Engineer: The target is an N-acetyltransferase from Bacteroidota, possibly a single domain of it: MQFEELHTDRLILRKLTPEAYDYIFSTMDDAEIMELFGLSIEEQLEKEKNKYINGMTTFSITFANFLLIDRETGKTIGGCGYHTWVPLHRRAEIGYDLKHEEYKRKGLMTEAVAAVLDYGFKRMGLHRVEAIAADYNEPSIRIINKFGFTFEGTLRGHYNVEGVMEDSVMYSLLEHEYKKL

The starting design is a 72-residue minibinder: MGKLWKEYTLAERLQIKRDIKEDIRITLERDGYVTERDLREILSRNGVDPGMMEEAVAYYQAYAILNDIPYR

Modelled complex:
């Protein structure tokens, strides 16, 4: 299986299409899947399996999920991509995560988000990119602010986090705002 | 009447997705583009139920964009 990839100075961004997910979960064993996704424990693997299986019931697997691969080590260190893509309305929500503490605070996610924003506005034809984070998620909000997203408000009681209903903050970035960056 | 999408096995859903892509390819070869009406007809005849139709339409619109398929 060949993967579509974006390239940055320190990262390879490996795109996982729905077809890639179908190949992965129909042909690879658990150890191979864990290596590919950079997973350390079985709970993480079961989450990926559930995400794939649930996607097959609802057409919810996204077309623009990128594994972040460290060029130096060849290891998958996190993910960045879009979900909730609504092509009719040319909008999607960006999400990102680093799985390992040693890679945090080195500008790697900023580097990844820059590439994924460019992909979203230019290749996916997005007009609007949304970013939603818990109001206490300062690292995520710092990245959002670096790219000039506009604060739109607080989504009250937005997520059930381990039995606690938490607020989220909503930000957005429009195509014409991105092009001026 | 027909099956709900969730009632298909994983193998059946994968085959249906392959069949949908083939029908899109055939429509593209025939007309040079795919319309939303074409897509809805393709989805329906390949077993996508009305309750899943809007999600499936969005899914294949995204597919068309990322595969440079002219969609109207």
């Amino acid at each position: 299986m060949q993967f579509e990839e974006l390239h940055t100075d320190r990262l390879i961004l490996r795109k996982l299409t729905p077809e890639a997910y179908d190949y992965i979960f129909s042909t690879m064993d658990d150890a191979e899947i864990m290596e590919l996704f950079g997973l350390s424990i079985e709970e993480q693997l079961e989450k990926e399996k559930n995400k794939y299986i649930n996607g097959m019931t609802t057409f919810s697997i996204t077309f623009a999920n990128f594994l972040l691969i460290d060029r130096e080590t060849g290891k998958t260190i996190g993910g960045c991509g879009y979900h909730t893509w609504v092509p009719l309305h040319r909008r999607a929500e960006i999400g990102y995560d680093l799985k390992h503490e040693e890679y945090k605070r080195k500008g790697l996610m900023t580097e990844a988000v820059a590439a994924v924003l460019d992909y979203g506005f230019k290749r996916m034809g997005l007009h609007r990119v949304e970013a939603i984070a818990a109001d206490y998620n300062e690292p995520s909000i710092r990245i959002i602010n670096k790219f000039g997203f506009t604060f739109e408000g607080t989504l009250r009681g937005h997520y059930n986090v381990e039995g606690v209903m938490e607020d989220s903050v909503m930000y957005s970035l429009l195509e014409h705002e991105y092009k001026k960056l | 009447m027909g099956k709900l999408w969730k009632e298909y096995t994983l193998a059946e859903r994968l085959q249906i997705k392959r069949d949908i892509k083939e029908d899109i390819r055939i429509t593209l070869e025939r007309d040079g583009y795919v319309t939303e009406r074409d897509l809805r007809e393709i989805l329906s005849r390949n077993g996508v139920d009305p309750g899943m139709m809007e999600e499936a339409v969005a899914y294949y619109q995204a597919y068309a964009i990322l595969n440079d398929i002219p969609y109207r």

Analyst: Every structure and outcome here is a computed prediction, untested by experiment.

Engineer: The first trial makes K17R, V48L and D68S in the binder. Lys17, in helix 1, lies against target Met56 and Phe59. In the loops, Val48 meets target Phe59 and Asp68 forms a salt bridge with target Arg123. What happens?

Analyst: Predicted binding is weaker. Leu48 keeps its contact, but Arg17 trades its packing for a hydrogen bond to the backbone of target Gly55. Ser68 finds no steady partner, so the missing salt bridge may contribute. The start remains the incumbent.

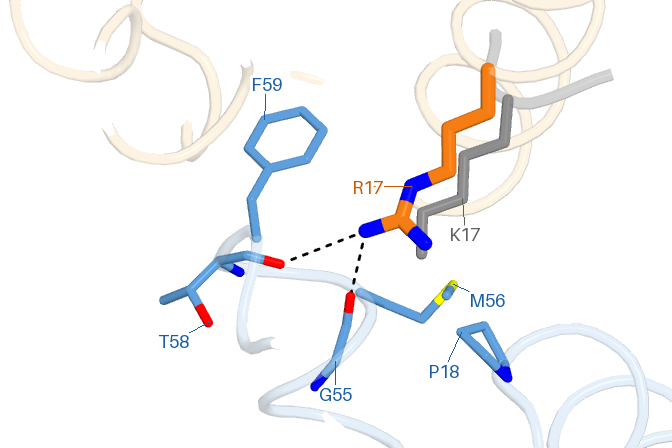
K17R near target Gly55, Met56 and Phe59, with the old side chain gray, the new one orange and target residues blue. Here and below, any dashes link polar atoms that lie close in one sampled model; the text goes by what most predictions agree on, which may be fewer bonds.

Engineer: Next come K21Y, A56W and L66F. Lys21 in helix 1 pairs with target Glu19. In helix 3, Ala56 touches target Phe59, and Leu66 nestles against target Phe63, Trp85 and Arg123.

Analyst: The predicted loss is large, and the binder cannot be placed reliably. These aromatic rings may crowd the interface while removing a charge pair.

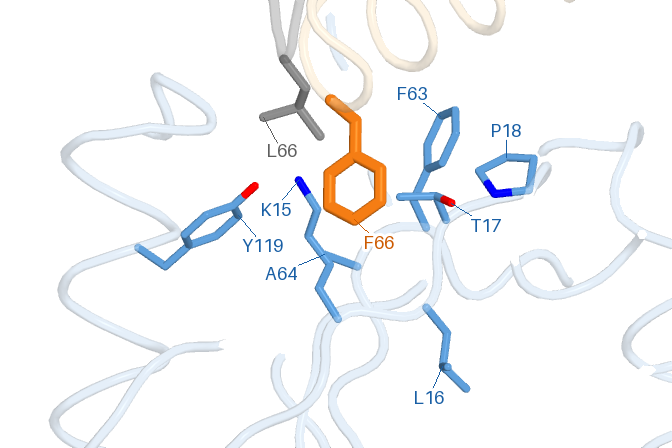
L66F near target Pro18, Phe63 and Tyr119.

Engineer: What about L10E and V48A? Leu10 in helix 1 rests on target Tyr52 and Met56, and Val48 on target Phe59.

Analyst: Predicted affinity falls sharply, leaving the binding mode uncertain. Adding charge at one hydrophobic contact and shrinking another plausibly undermines both.

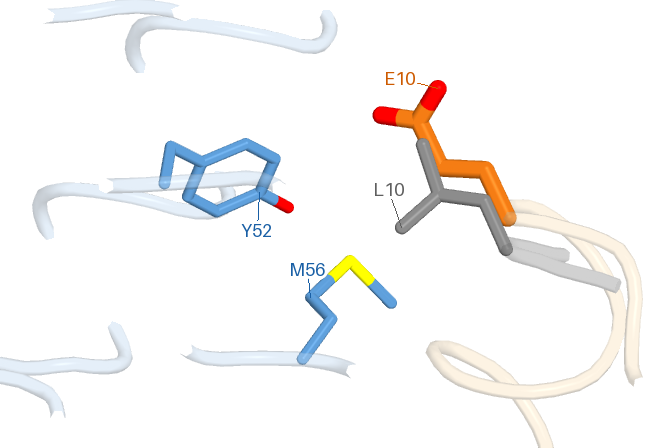
L10E near target Tyr52 and Met56.

Engineer: And R13H, E55L and A62S? Arg13 in helix 1 contacts target Met56 and Thr57. In helix 3, Glu55 meets target Phe59, and Ala62 meets target Phe63 and Trp85.

Analyst: Predicted binding is essentially unchanged, so the incumbent stays. Each replacement keeps the same partners, suggesting some latitude at these positions.

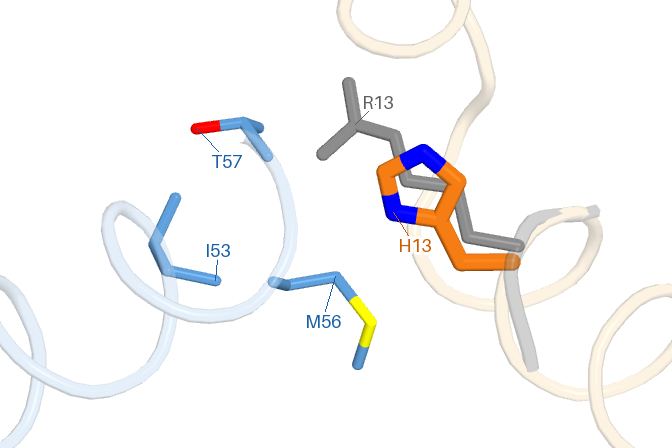
R13H near target Met56 and Thr57.

Engineer: Now R13F and L66V, where arginine lies along target Met56 and Thr57 and leucine reaches target Phe63, Trp85 and Arg123.

Analyst: This comes out behind in the prediction. Phe13 retains its partners. Val66 keeps the aromatic contacts and a backbone hydrogen bond to target Arg123 but no longer packs against that residue, perhaps because valine is shorter.

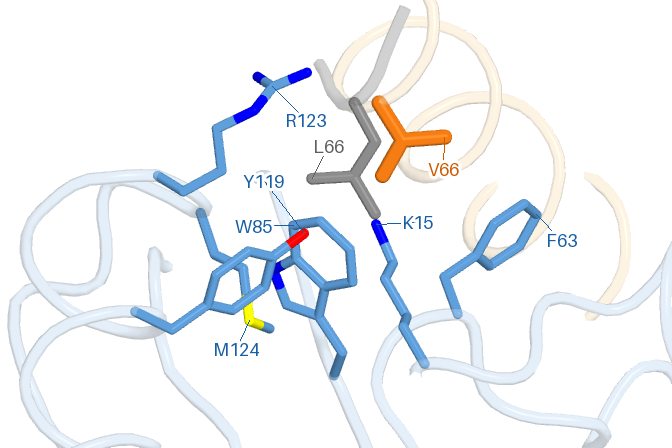
L66V near target Phe63, Trp85 and Arg123.

Engineer: Take R13N, Y60T and I65T. Arg13 touches target Met56 and Thr57. In helix 3, Tyr60 meets target Phe59, and Ile65 sits against target Trp85 and Met124.

Analyst: Predicted binding is much weaker, with no trustworthy arrangement of the chains. Smaller polar residues probably cover these nonpolar surfaces poorly.

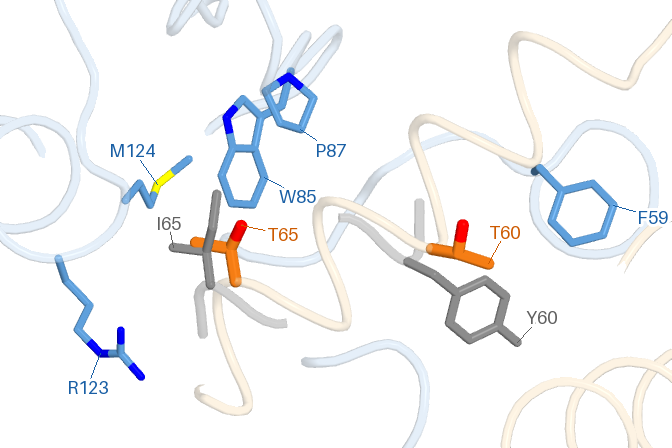
I65T and Y60T with target Phe59, Trp85 and Met124.

Engineer: How do R13E and A58M fare? Arg13 borders target Met56 and Thr57, while Ala58 in helix 3 only grazes target Pro87.

Analyst: They give a predicted loss. Met58 reaches target Val86, but Glu13 lets go of target Thr57, and binder Tyr63 leaves target Phe63. The lost packing may outweigh the new contact.

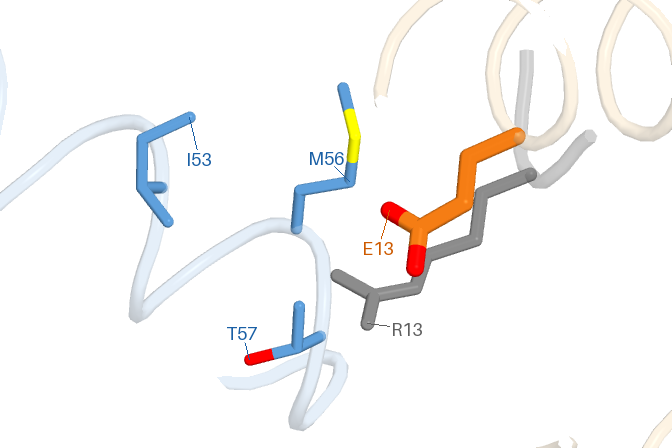
R13E near target Met56 and Thr57.

Engineer: Then Y63V and I65R, both in helix 3. Tyr63 leans on target Phe63, and Ile65 on target Trp85 and Met124.

Analyst: Predicted affinity falls, and the binder shifts. Both new residues merely brush the target, and binder Lys21 loses its salt bridge. Losing hydrophobic packing here probably loosens the helix's hold.

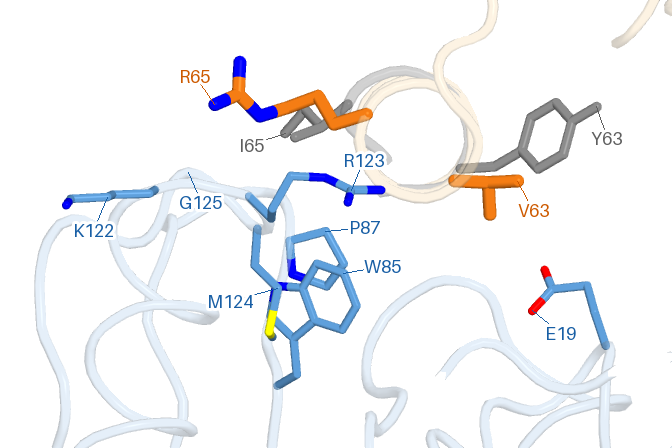
I65R and Y63V with target Glu19, Trp85, Arg123 and Met124.

Engineer: Consider E55F, A56L and Y59F in helix 3. All the original residues touch target Phe59, and Tyr59 also reaches target Pro18 and Phe63.

Analyst: Predicted binding weakens. Phe55 holds on to target Phe59, but binder positions 5, 48, 56 and 59 lose it, with the ring at 59 now meeting target Ile61 instead. Added bulk may disturb the fit around target Phe59.

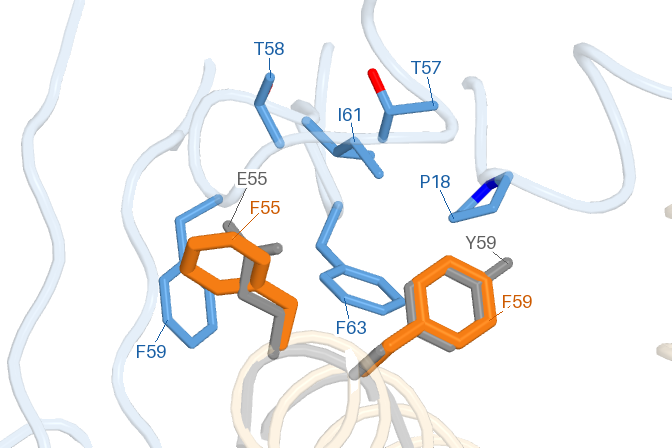
Y59F and E55F near target Pro18, Phe59, Ile61 and Phe63.

Engineer: What of E55Y, L66V and D68K? Glu55 contacts target Phe59, Leu66 target Phe63, Trp85 and Arg123, and Asp68 pairs with that arginine.

Analyst: The design falls far behind in the prediction, and its placement is unreliable. Lys68 would face a like charge, possibly compounding the shorter reach of Val66.

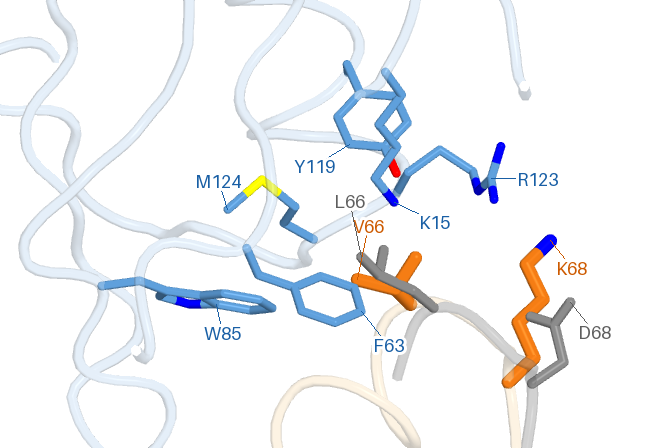
L66V and D68K near target Phe63, Trp85 and Arg123.

Engineer: Next are R13F, L14E and Y63Q. Arg13 meets target Met56 and Thr57, neighbouring Leu14 meets target Asp22 and Met56, and Tyr63 meets target Phe63.

Analyst: The result is a predicted loss, although Phe13 extends to target Thr58 and Phe59 and Gln63 keeps its partner. Glu14 scarcely reaches target Met56, and repulsion from target Asp22 may be involved.

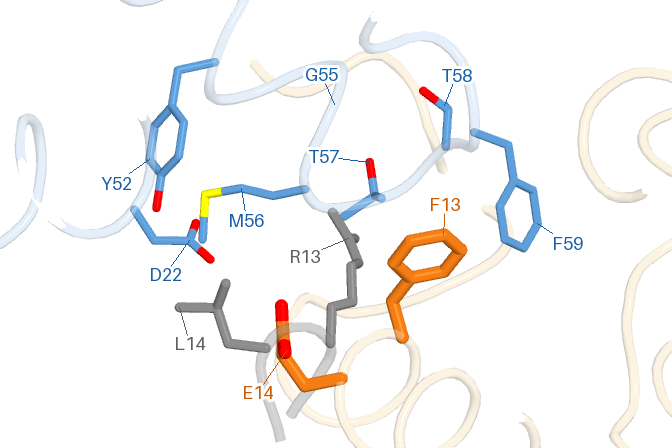
R13F and L14E near target Asp22, Met56 and Phe59.

Engineer: And Y60R with L66Q? Tyr60 rests against target Phe59, and Leu66 against target Phe63, Trp85 and Arg123.

Analyst: Predicted affinity drops steeply, and no dependable complex emerges. Charged or polar replacements likely suit these aromatic surfaces poorly.

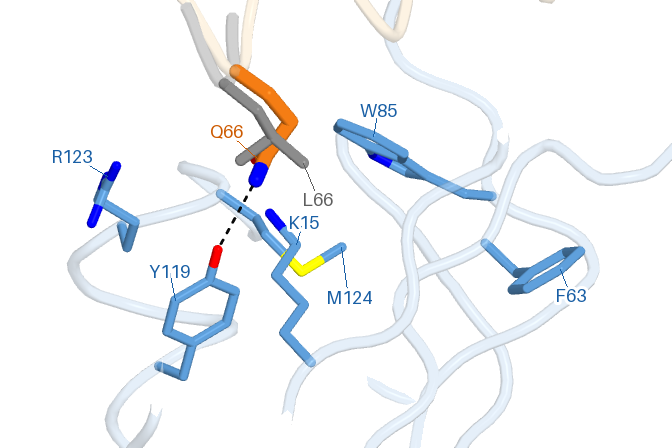
L66Q near target Phe63, Trp85 and Arg123.

Engineer: Now E55A and A62Y. Glu55 adjoins target Phe59, and Ala62 adjoins target Phe63 and Trp85.

Analyst: Predicted binding is weaker. Tyr62 spreads to target Pro18 and hydrogen-bonds to the backbone of target Phe63 and Ala64. However, binder Tyr59 and Tyr63 lose target Phe63, and Ala55 hardly reaches target Phe59. The new ring may displace its neighbours.

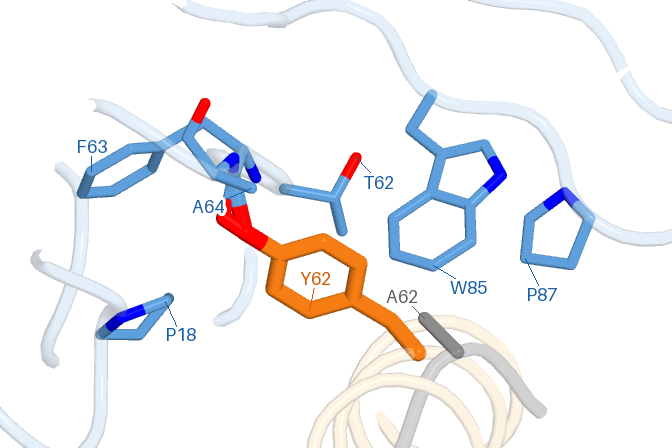
A62Y near target Pro18, Phe63, Ala64 and Trp85.

Engineer: What about K21F, A62I and D68N? Lys21 and Asp68 form salt bridges with target Glu19 and Arg123, and Ala62 faces target Phe63 and Trp85.

Analyst: There is a large predicted loss, with the docking left unresolved. Neither salt bridge can survive, and branched isoleucine may be too bulky at 62.

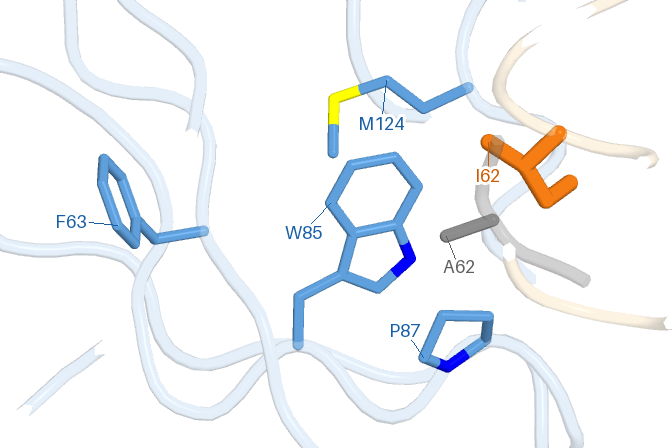
A62I near target Phe63 and Trp85.

Engineer: Take K17F and A58M. Lys17 runs along target Met56 and Phe59, and Ala58 just skims target Pro87.

Analyst: Predicted binding is stronger, and this becomes the incumbent. Phe17 covers target Met56 through Phe59, while Met58 contacts target Val86 and Pro87. Both plausibly bury more nonpolar surface. A58M also appeared in a predicted loss alongside R13E, so its own contribution is uncertain.

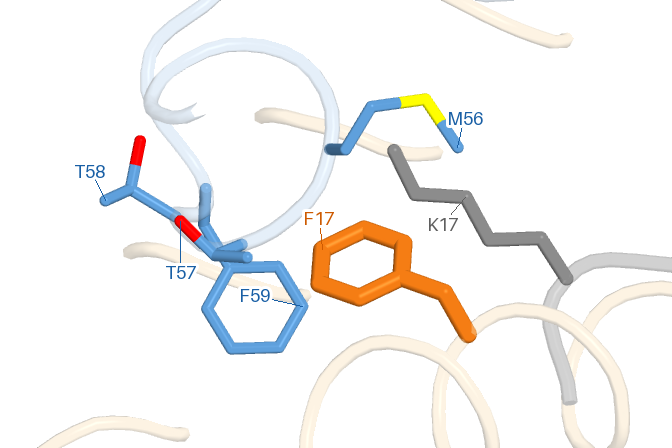
K17F near target Met56, Thr57, Thr58 and Phe59.

Engineer: On that incumbent come L14Q, K21R and N67K. Leu14 now touches target Met56 and Thr57, Lys21 pairs with target Glu19, and Asn67 in helix 3 lightly brushes target Arg123.

Analyst: Predicted affinity rises, making this the incumbent. Gln14 keeps target Met56 and hydrogen-bonds to target Ser26 and Tyr52. Lys67 pairs with target Glu19, while Arg21 and the unchanged binder Arg18 form salt bridges with target Asp22. Better matching of this acidic, polar patch is a likely reason, though no substitution can be credited alone.

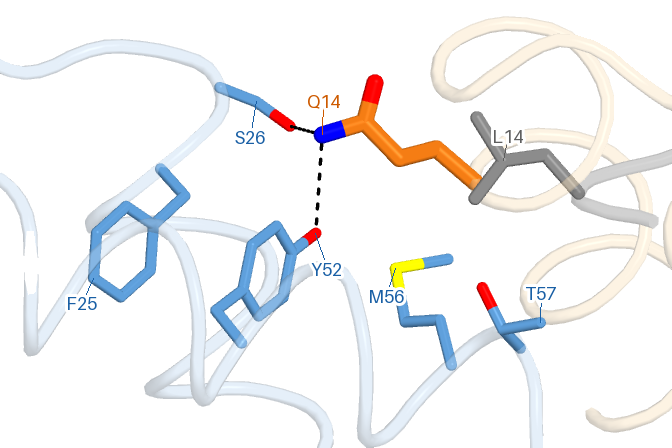
L14Q near target Ser26, Tyr52 and Met56.

Engineer: Which design is best overall?

Analyst: That one, carrying L14Q, K17F, K21R, A58M and N67K. It comes out far ahead of the start in the prediction, with a confidently modelled interface: MGKLWKEYTLAERQQIFRDIREDIRITLERDGYVTERDLREILSRNGVDPGMMEEAVMYYQAYAILKDIPYR

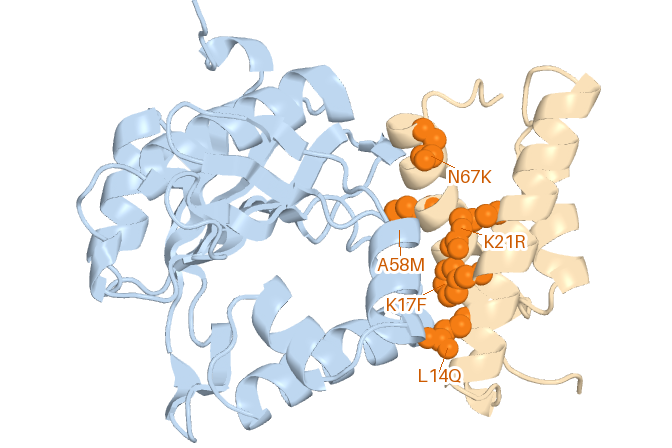
The final complex, with the target pale blue, the binder pale orange and side chains that differ from the start as orange spheres.

Engineer: So what does this target want from a binder?

Analyst: The predictions favor hydrophobic cover over the target's Met56 to Phe59 loop, supplied by binder Trp5, Phe17, Val48, Met52 and Tyr59. Target Phe63, Trp85 and Met124 suit binder Tyr63, Ile65 and Leu66, and target Val86 and Pro87 accommodate binder Met58. Small residues seem to fit best at binder positions 56 and 62.

Around these patches, the predictions favor neutral hydrogen bonding at binder position 14, positive charges at 18, 21 and 67 facing target Asp22 and Glu19, and aspartate at 68 facing target Arg123. They disfavor acids at binder positions 10, 13 and 14, bulk at 56 and 62, polar replacements at 60 and 65, and every replacement tried for Leu66. Since substitutions always came in groups, each preference remains an inference.